# Reading an Antibody Interface on a BED-Type Domain

The target is a BED-type domain-containing protein from unclassified Rotaria, and the sequence used here may be only one domain of it. BED domains are zinc-finger folds best known for binding DNA. The site poses a mixed chemical problem. One part is a helix face with greasy and aromatic side chains, which calls for shape-matched apolar partners. Beside it lie loops and a strand rich in lysine, which call for polar or negatively charged partners. A binder must serve both at once, often with neighboring residues on the same loop.

The binder is an antibody Fv, with a heavy chain (HC) and a light chain (LC). Each variant below is built on the incumbent, the best design so far. All the structures and all the verdicts on binding are computed predictions, and no experiment stands behind them.

Target sequence: MNQFKAETIKHCLLFEKSQYQIRKNEHPTTAKWWRAFGYPAQLNDNKEFQRIEGFISCYKCKNTQIYNKLSGTKRYKEHADKCFPILNITATISSSSTTTSSPSSTTSS

Starting design, HC then LC: VH: QVQLVQSGAEVKKPGSSVKVSCKASGGNSSDYLASWVRQAPGQGLEWMGRIYPLLDIINYAQKFQGRVTITADKSTSTAYMELSSLRSEDTAVYYCARLIASEVGGNEYARIDVWGQGTAVTVSS VL: DIQMTQSPSSLSASVGDRVTITCRASQSVEKELSWYQQKPGKAPKLLIYAASTLQSGVPSRFSGSGSGTDFTLTITSLQPEDFATYYCQQNFSAPVTFGQGTKVEIK

This is the structural model for those sequences.
Amino acid sequence: MNQFKAETIKHCLLFEKSQYQIRKNEHPTTAKWWRAFGYPAQLNDNKEFQRIEGFISCYKCKNTQIYNKLSGTKRYKEHADKCFPILNITATISSSSTTTSSPSSTTSS
Amino acid sequence: QVQLVQSGAEVKKPGSSVKVSCKASGGNSSDYLASWVRQAPGQGLEWMGRIYPLLDIINYAQKFQGRVTITADKSTSTAYMELSSLRSEDTAVYYCARLIASEVGGNEYARIDVWGQGTAVTVSS
Amino acid sequence: DIQMTQSPSSLSASVGDRVTITCRASQSVEKELSWYQQKPGKAPKLLIYAASTLQSGVPSRFSGSGSGTDFTLTITSLQPEDFATYYCQQNFSAPVTFGQGTKVEIK
Repeated sequence: MNQFKAETIKHCLLFEKSQYQIRKNEHPTTAKWWRAFGYPAQLNDNKEFQRIEGFISCYKCKNTQIYNKLSGTKRYKEHADKCFPILNITATISSSSTTTSSPSSTTSS
Repeated sequence: QVQLVQSGAEVKKPGSSVKVSCKASGGNSSDYLASWVRQAPGQGLEWMGRIYPLLDIINYAQKFQGRVTITADKSTSTAYMELSSLRSEDTAVYYCARLIASEVGGNEYARIDVWGQGTAVTVSS
Repeated sequence: DIQMTQSPSSLSASVGDRVTITCRASQSVEKELSWYQQKPGKAPKLLIYAASTLQSGVPSRFSGSGSGTDFTLTITSLQPEDFATYYCQQNFSAPVTFGQGTKVEIK
């Protein structure tokens, strides 16, 4: 059984769209970066899209990253701000919410 | 500016094979697909297959499955297409082409933005 | 496989005319639709991708429209250099497929 790689999933989302699509997380946390990402999914033998576990993919550029609930979310937030600047996920100081394990903040212009 | 330069014209006998090369020069070639498209005299464009050399992902059109082999040499930025068991119907110009993805309106869409000059292959007895 | 059907197969028009070429997919290709121009003895040249996005360097008299299964290429003021064959192409589903082509002749 071959495991998927993030780069292979991105390729399939870009060039094999009839077989690979992104599905919305129906149970997101309060994290705003979930607006930019969903679960990559592959069409199965029953013609249903089945989630490819362990990854998330950007709706816009199809950038795909390893995802599990134990990893930090800084990279996801930074990507979301770059691809969807209207979301303004990391720029709001009044929000004061911090990631659970963020080592430092980066100011974006 | 990426340019795709193909190997020269070939005359082949039925039953033999032909291998066409396509060398990319200029730019960064690591993030695109090499596609192969042929055109018989007076006919339209026919897709044969493609390779993404970075990830070794290869797709063939069903019509050519079993007769076509598409490979790439990343160290020389060269893609190859080999067609075996040639018939007179395989007489055509063979093109390599670069498939890339570009952002449009919040999504990514594919396009073939660069074509090689073509390689004429004539199959005759 | 997704079949791409162009119409008409050929046409003749005068300089300055508005020319419309249609392309129909046998099933939805969303906006994964490109248009190419090919002159005799030359490789194809990209005109339009993503159904309606003009490739850099292509004159603005070319435009594309459509989504799903029905697509149109329009040339709003035909020029003598627009004599060529035009192809649509989908990249939504392997195998990639082209339309049969439309030959445009200038009177």

Residues are numbered sequentially along each chain, not by an antibody numbering scheme. On the target, the helix face includes Glu7, His11, Leu14 and Phe15, the adjoining loop runs through Glu16, Lys17 and Ser18, and the second lysine-rich stretch spans Tyr59 to Lys62.

## 1. LC F92W

Phe92 sits in CDR-L3 of the LC. Its ring lies against target Lys17 and Ser18, and its backbone hydrogen-bonds with the backbone of both. The substitution exchanges one aromatic side chain for a larger one.

Predicted binding is essentially unchanged, so the starting design remains the incumbent. Trp92 still covers Lys17 and Ser18, but the modelled backbone pairing now involves Lys17 alone. A likely reading is that either aromatic ring can cover this loop.

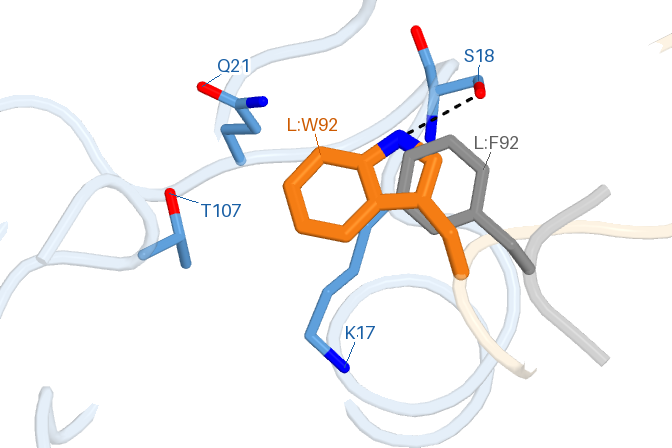
Close-up of LC F92W, with the old side chain in gray, the new one in orange, and target residues Lys17, Ser18, Gln21 and Thr107 in blue. Dashes in these pictures mark polar contacts in a single prediction; only those that persist from model to model count as bonds in the text.

## 2. HC E108Q

Glu108, in CDR-H3 of the HC, rests on target Leu14 and Cys61, while its backbone hydrogen-bonds to Lys17. The substitution keeps the side chain's length and polarity but removes its negative charge.

This variant is predicted to bind more tightly, and it becomes the incumbent. Gln108 keeps the earlier contacts and also reaches target Lys62. Losing a negative charge beside lysines might look like a poor trade, but the side chain also lies against Leu14, and a neutral group probably sits more comfortably on that apolar surface.

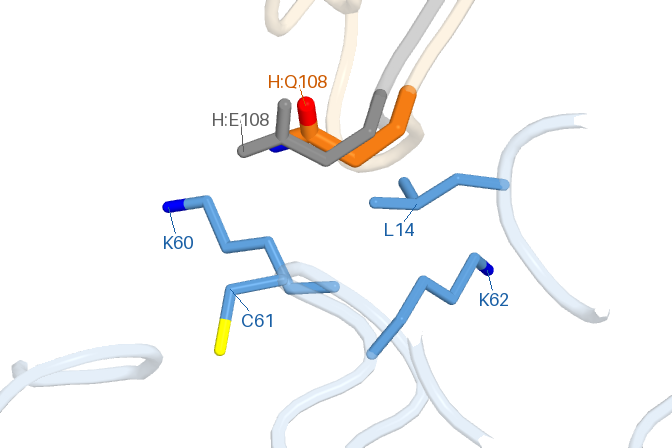
Close-up of HC E108Q, showing target residues Leu14, Lys60, Cys61 and Lys62.

## 3. HC L55F

Leu55 lies in CDR-H2 and contacts target Glu7 on the helix. The substitution replaces a compact, branched side chain with a bulkier aromatic one.

The variant scores below the incumbent, which stays in place. Phe55 still meets Glu7, and the model even gains polar contacts to target Glu16: a salt bridge from HC Arg50 and a hydrogen bond from HC Asn59. In exchange, HC Ala101 no longer touches Leu14, and HC Gln108 no longer touches Lys62. The larger ring may shift the fit at the expense of contacts elsewhere. New polar contacts do not guarantee a better predicted interface.

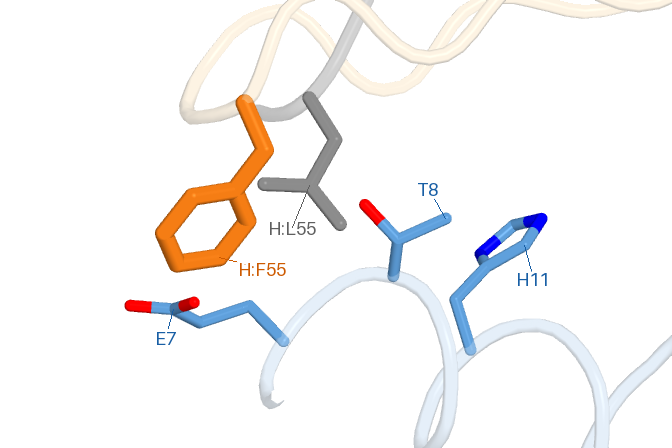
Close-up of HC L55F, showing target residues Glu7, Thr8 and His11.

## 4. LC A94V

Ala94, in CDR-L3, has no steady contact with the target. The substitution adds a little apolar bulk near the helix end.

Predicted binding is improved, and this variant becomes the incumbent, carrying both E108Q and A94V. Val94 makes only light contact with target Phe15 and Glu16. The small gain in apolar surface near Phe15 is a plausible cause, though contacts this slight explain the result only in part.

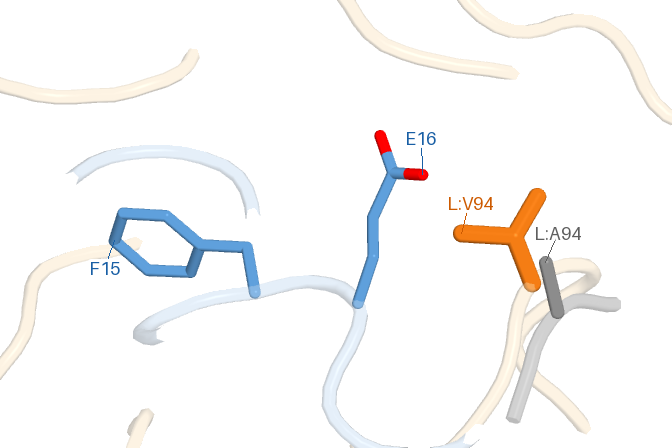
Close-up of LC A94V, showing target residues Phe15 and Glu16.

## 5. HC E103D and G106A

Two CDR-H3 substitutions arrive together. Glu103 lies along target Lys60 and forms a salt bridge with it. Gly106 grazes Tyr59 and Lys60. E103D shortens the acid by one carbon, and G106A adds a methyl group.

The pair is predicted to be tolerated, with no clear change, and the incumbent stays. Asp103 still touches Lys60 but loses the salt bridge, perhaps because its side chain is shorter. Ala106 keeps the same light contact as Gly106. Elsewhere, the backbone of HC Gln108 gains a hydrogen bond with the backbone of Lys60, which may offset the loss. With both changes made at once, their separate effects remain unknown.

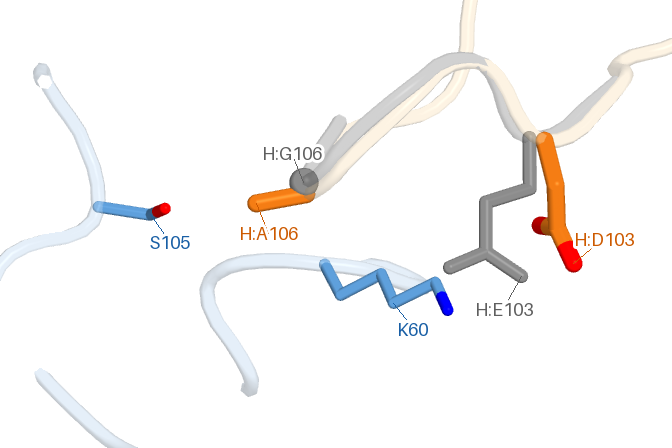
Close-up of HC E103D and G106A, with the old binder laid onto the new pose and target residues Lys60 and Ser105 shown.

## 6. HC R50I

Arg50, in CDR-H2, uses its side chain to hydrogen-bond to the backbone of target Phe15. The substitution puts an apolar, branched side chain in its place.

The variant is predicted to be severely damaging, and the incumbent stays. The model no longer places the binder on the target with confidence, so the new contacts cannot be read. The simplest inference is that Ile50 cannot supply the hydrogen bond that Arg50 made, since its side chain has no polar group.

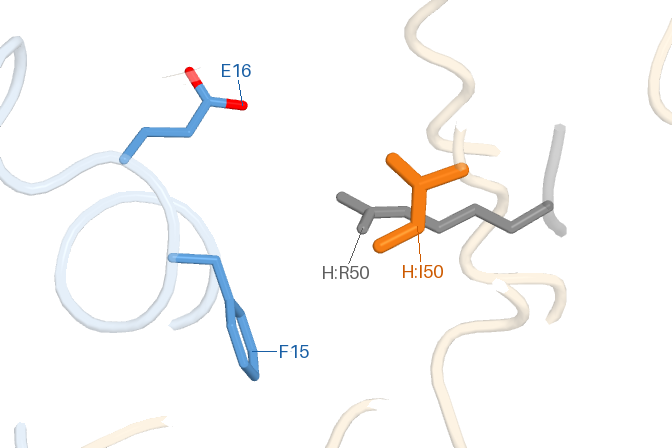
Close-up of HC R50I, showing target residues Phe15 and Glu16.

## 7. LC N91I and S93K

Both substitutions fall in CDR-L3. Asn91 lightly touches target Phe15, and Ser93 hydrogen-bonds to Ser18. N91I swaps a polar side chain for an apolar one, while S93K replaces a small side chain with a long, positively charged one.

Together they are predicted to weaken binding, and the incumbent stays. Ile91 touches Phe15 no more than Asn91 did. Lys93 lies against Ser18 without the former hydrogen bond, and LC Phe92 loses its backbone hydrogen bond with Lys17. A second positive charge near target Lys17 could be unfavorable, but the pair does not show which substitution is responsible.

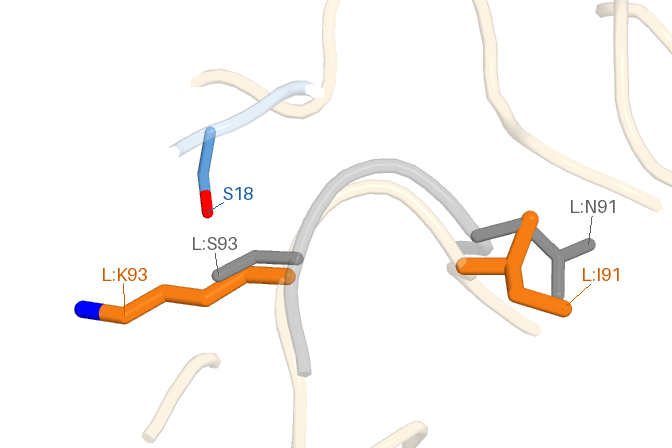
Close-up of LC N91I and S93K, showing target residue Ser18.

## 8. HC Q108D

The incumbent's Gln108 touches target Leu14, Cys61 and Lys62, and its backbone hydrogen-bonds to Lys17. The substitution brings a negative charge to this position on a shorter side chain.

The variant scores below the incumbent, which is kept. Asp108 retains the Leu14 contact and the backbone hydrogen bond but loses touch with Cys61 and Lys62. Read beside E108Q, this suggests that a neutral side chain suits the position better than an acid, although the shorter reach of Asp may contribute too.

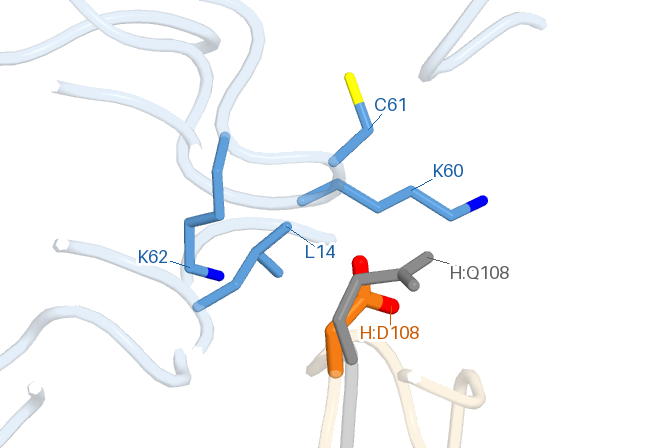
Close-up of HC Q108D, showing target residues Leu14, Lys60, Cys61 and Lys62.

## 9. LC F92I

Phe92 is again the residue in question, with its ring over target Lys17 and Ser18 and its backbone paired with both. This substitution keeps the side chain apolar but removes the aromatic ring.

Predicted binding is greatly reduced, and the incumbent stays. The modelled contacts are the same as before, so they do not explain the size of the drop. What has changed is aromaticity and breadth, and an apolar side chain without a ring is probably a poor cover for this loop.

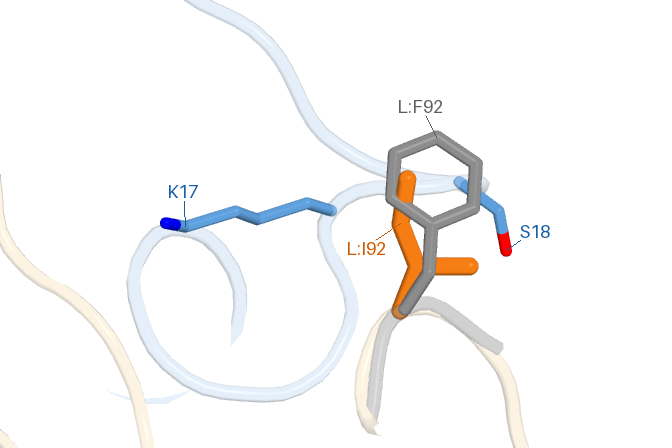
Close-up of LC F92I, with the old binder laid onto the new pose and target residues Lys17 and Ser18 shown.

## 10. HC Y52F and LC F92W

Tyr52, in CDR-H2, lies against target His11, and LC Phe92 covers Lys17 and Ser18. Y52F removes a hydroxyl group while keeping the ring, and F92W enlarges the ring in CDR-L3.

The pair is predicted to be advantageous, and this variant becomes the incumbent. Phe52 keeps the contact with His11, and Trp92 keeps both the surface contacts and the backbone hydrogen bonds to Lys17 and Ser18. F92W alone made no clear difference in the starting design, which hints that Y52F matters here. Y52F was never tried alone, however, and the background has since changed, so the credit stays shared.

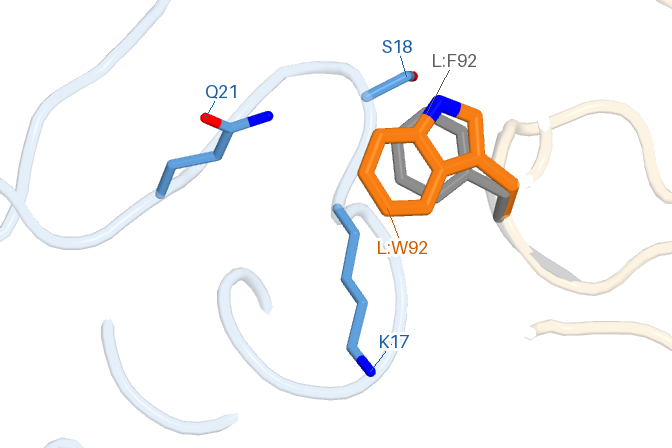
Close-up of LC F92W from the paired variant, showing target residues Lys17, Ser18 and Gln21.

## 11. LC S93A

Ser93 hydrogen-bonds to target Ser18. The substitution removes the hydroxyl group and leaves a small methyl side chain.

Predicted binding is unchanged to any meaningful degree, and the incumbent stays. Ala93 only grazes Ser18 and the hydrogen bond is gone, so that bond probably contributes little to the predicted interface.

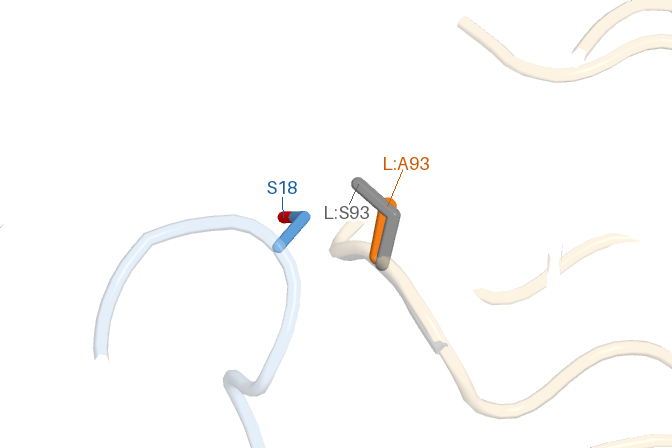
Close-up of LC S93A, showing target residue Ser18.

## 12. LC W92T

Trp92 now covers target Lys17 and Ser18, with its backbone paired to both. The substitution puts a small, polar side chain in place of the large aromatic one.

The variant is predicted to bind far more weakly, and the incumbent stays. Thr92 keeps the backbone hydrogen bonds but loses the broad contact with Lys17 and Ser18. The hydrogen bond from LC Ser93 to Ser18 also disappears, though S93A suggests that this loss alone costs little. The missing aromatic surface is the likelier cause, in line with F92I.

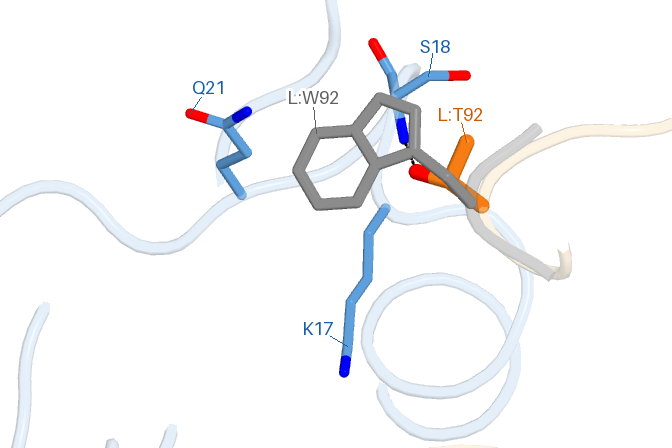
Close-up of LC W92T, showing target residues Lys17, Ser18 and Gln21.

## 13. HC L99E

Leu99, in CDR-H3, lies against target Phe15. The substitution replaces an apolar side chain with a negatively charged one.

Predicted binding is weaker, and the incumbent stays. Glu99 still touches Phe15, so contact alone does not secure the interface. A charged group is probably a poor match for an apolar ring.

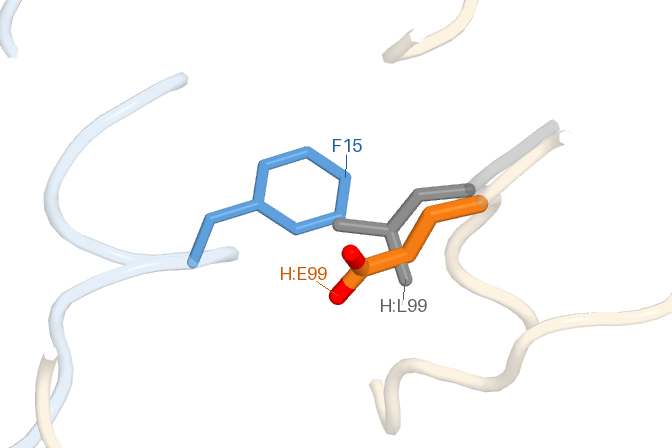
Close-up of HC L99E, showing target residue Phe15.

## 14. HC S29F and L99E

L99E returns, now joined by S29F. Ser29, in CDR-H1, has no steady contact with the target, while Leu99 rests on Phe15. S29F introduces a large aromatic side chain.

The pair scores below the incumbent, which stays. Phe29 finds no steady target contact, and Glu99 again sits against Phe15. Since L99E alone is also predicted to be damaging, the charge beside Phe15 is a sufficient explanation, and the effect of S29F by itself stays unresolved.

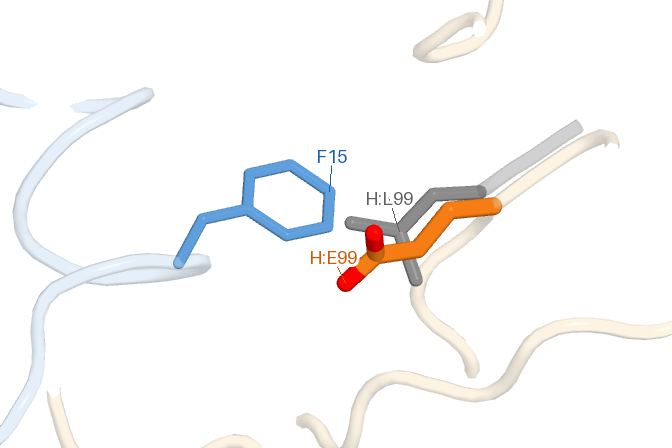
Close-up of HC L99E from the paired variant, showing target residue Phe15.

## 15. HC G106S and N107Y

These neighbors lie in CDR-H3. Gly106 grazes target Tyr59 and Lys60, and Asn107 hydrogen-bonds to Lys62. G106S adds a small polar group, and N107Y adds a large aromatic ring.

The pair is predicted to be damaging, and the incumbent stays. Ser106 keeps its light contact, but Tyr107 has no steady contact with the target, and HC Gln108 also loses Lys62. The bulk of Tyr107 may disturb the contacts around Lys62, though the two substitutions are not separated.

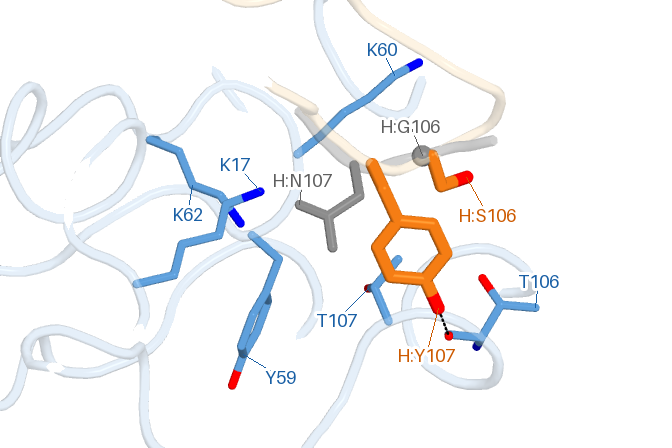
Close-up of HC G106S and N107Y, showing target residues Lys17, Tyr59, Lys60, Lys62, Thr106 and Thr107.

## 16. HC F52L

Phe52 lies against target His11. The substitution keeps the side chain apolar but removes its ring.

The variant is predicted to bind more weakly, and the incumbent stays. Leu52 still contacts His11, so the listed contacts do not account for the loss. An aromatic partner may simply suit the aromatic ring of His11 better.

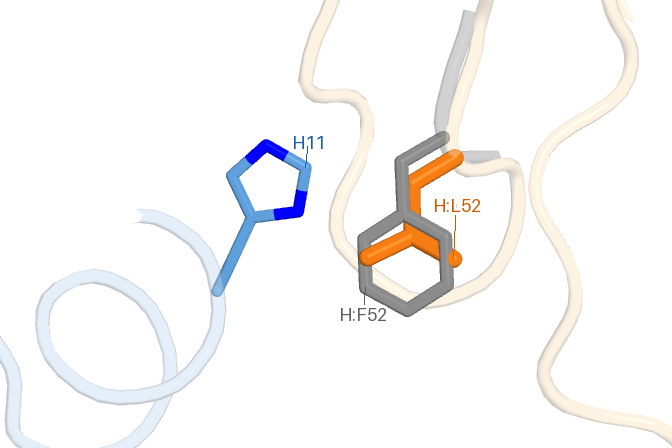
Close-up of HC F52L, showing target residue His11.

## 17. LC E32W

Glu32, in CDR-L1, lies along target Lys17 and forms a salt bridge with it. The substitution exchanges a negative charge for a large, neutral aromatic side chain.

Predicted binding is drastically reduced, and the incumbent stays. The model cannot settle on a reliable placement for the complex, so no new contacts can be read. Losing the charge that pairs with Lys17 is the likely problem, and the added bulk may compound it.

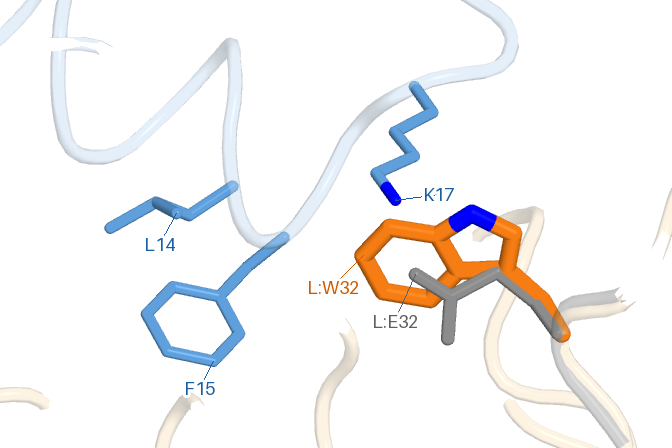
Close-up of LC E32W, with the variant laid onto the earlier design's pose and target residues Leu14, Phe15 and Lys17 shown.

## The final design

The best design is the variant from the tenth trial. It carries HC Y52F and E108Q with LC F92W and A94V, and it scores far above the starting design. Confidence in its modelled interface is only moderate.

Final design, HC then LC: VH: QVQLVQSGAEVKKPGSSVKVSCKASGGNSSDYLASWVRQAPGQGLEWMGRIFPLLDIINYAQKFQGRVTITADKSTSTAYMELSSLRSEDTAVYYCARLIASEVGGNQYARIDVWGQGTAVTVSS VL: DIQMTQSPSSLSASVGDRVTITCRASQSVEKELSWYQQKPGKAPKLLIYAASTLQSGVPSRFSGSGSGTDFTLTITSLQPEDFATYYCQQNWSVPVTFGQGTKVEIK

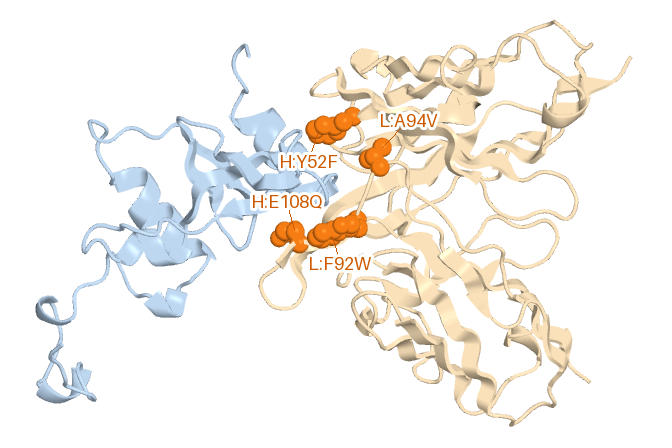
The whole final complex, with the target in pale blue, the binder in pale orange, and the side chains that differ from the start as orange spheres.

## What this target wants from a binder

The predictions favor a binder that treats the helix and the lysine-rich loops differently. Around Phe15, they favor an apolar side chain at HC 99, where Glu is damaging, and Arg at HC 50, whose side chain reaches the Phe15 backbone. Val at LC 94 adds a modest apolar touch nearby. Along the helix, Leu at HC 55 is preferred to Phe, and an aromatic residue at HC 52 suits His11 better than Leu does. Whether Phe truly beats Tyr there is unsettled, because that change came with another.

Around Lys17, the predictions favor a negative charge at LC 32 and a broad aromatic ring at LC 92. Phe and Trp both serve at LC 92, while Ile and Thr fail badly even with the backbone hydrogen bonds in place. LC 93 tolerates Ala, and Lys there is suspect, though it was tried only alongside N91I.

Near Lys60 and Lys62, an acid is not always the answer. Glu at HC 103 pairs with Lys60, yet Asp, tried together with G106A, is tolerated. At HC 108, which also touches Leu14, neutral Gln scores above both Glu and Asp. Asn at HC 107 is worth keeping, since the pair that introduced Tyr there lost contacts to Lys62.

The broader lesson is to match the character of each side chain to its immediate neighbors, and not to judge a substitution by its contacts alone. Several damaging variants keep the contacts of the residue they replace.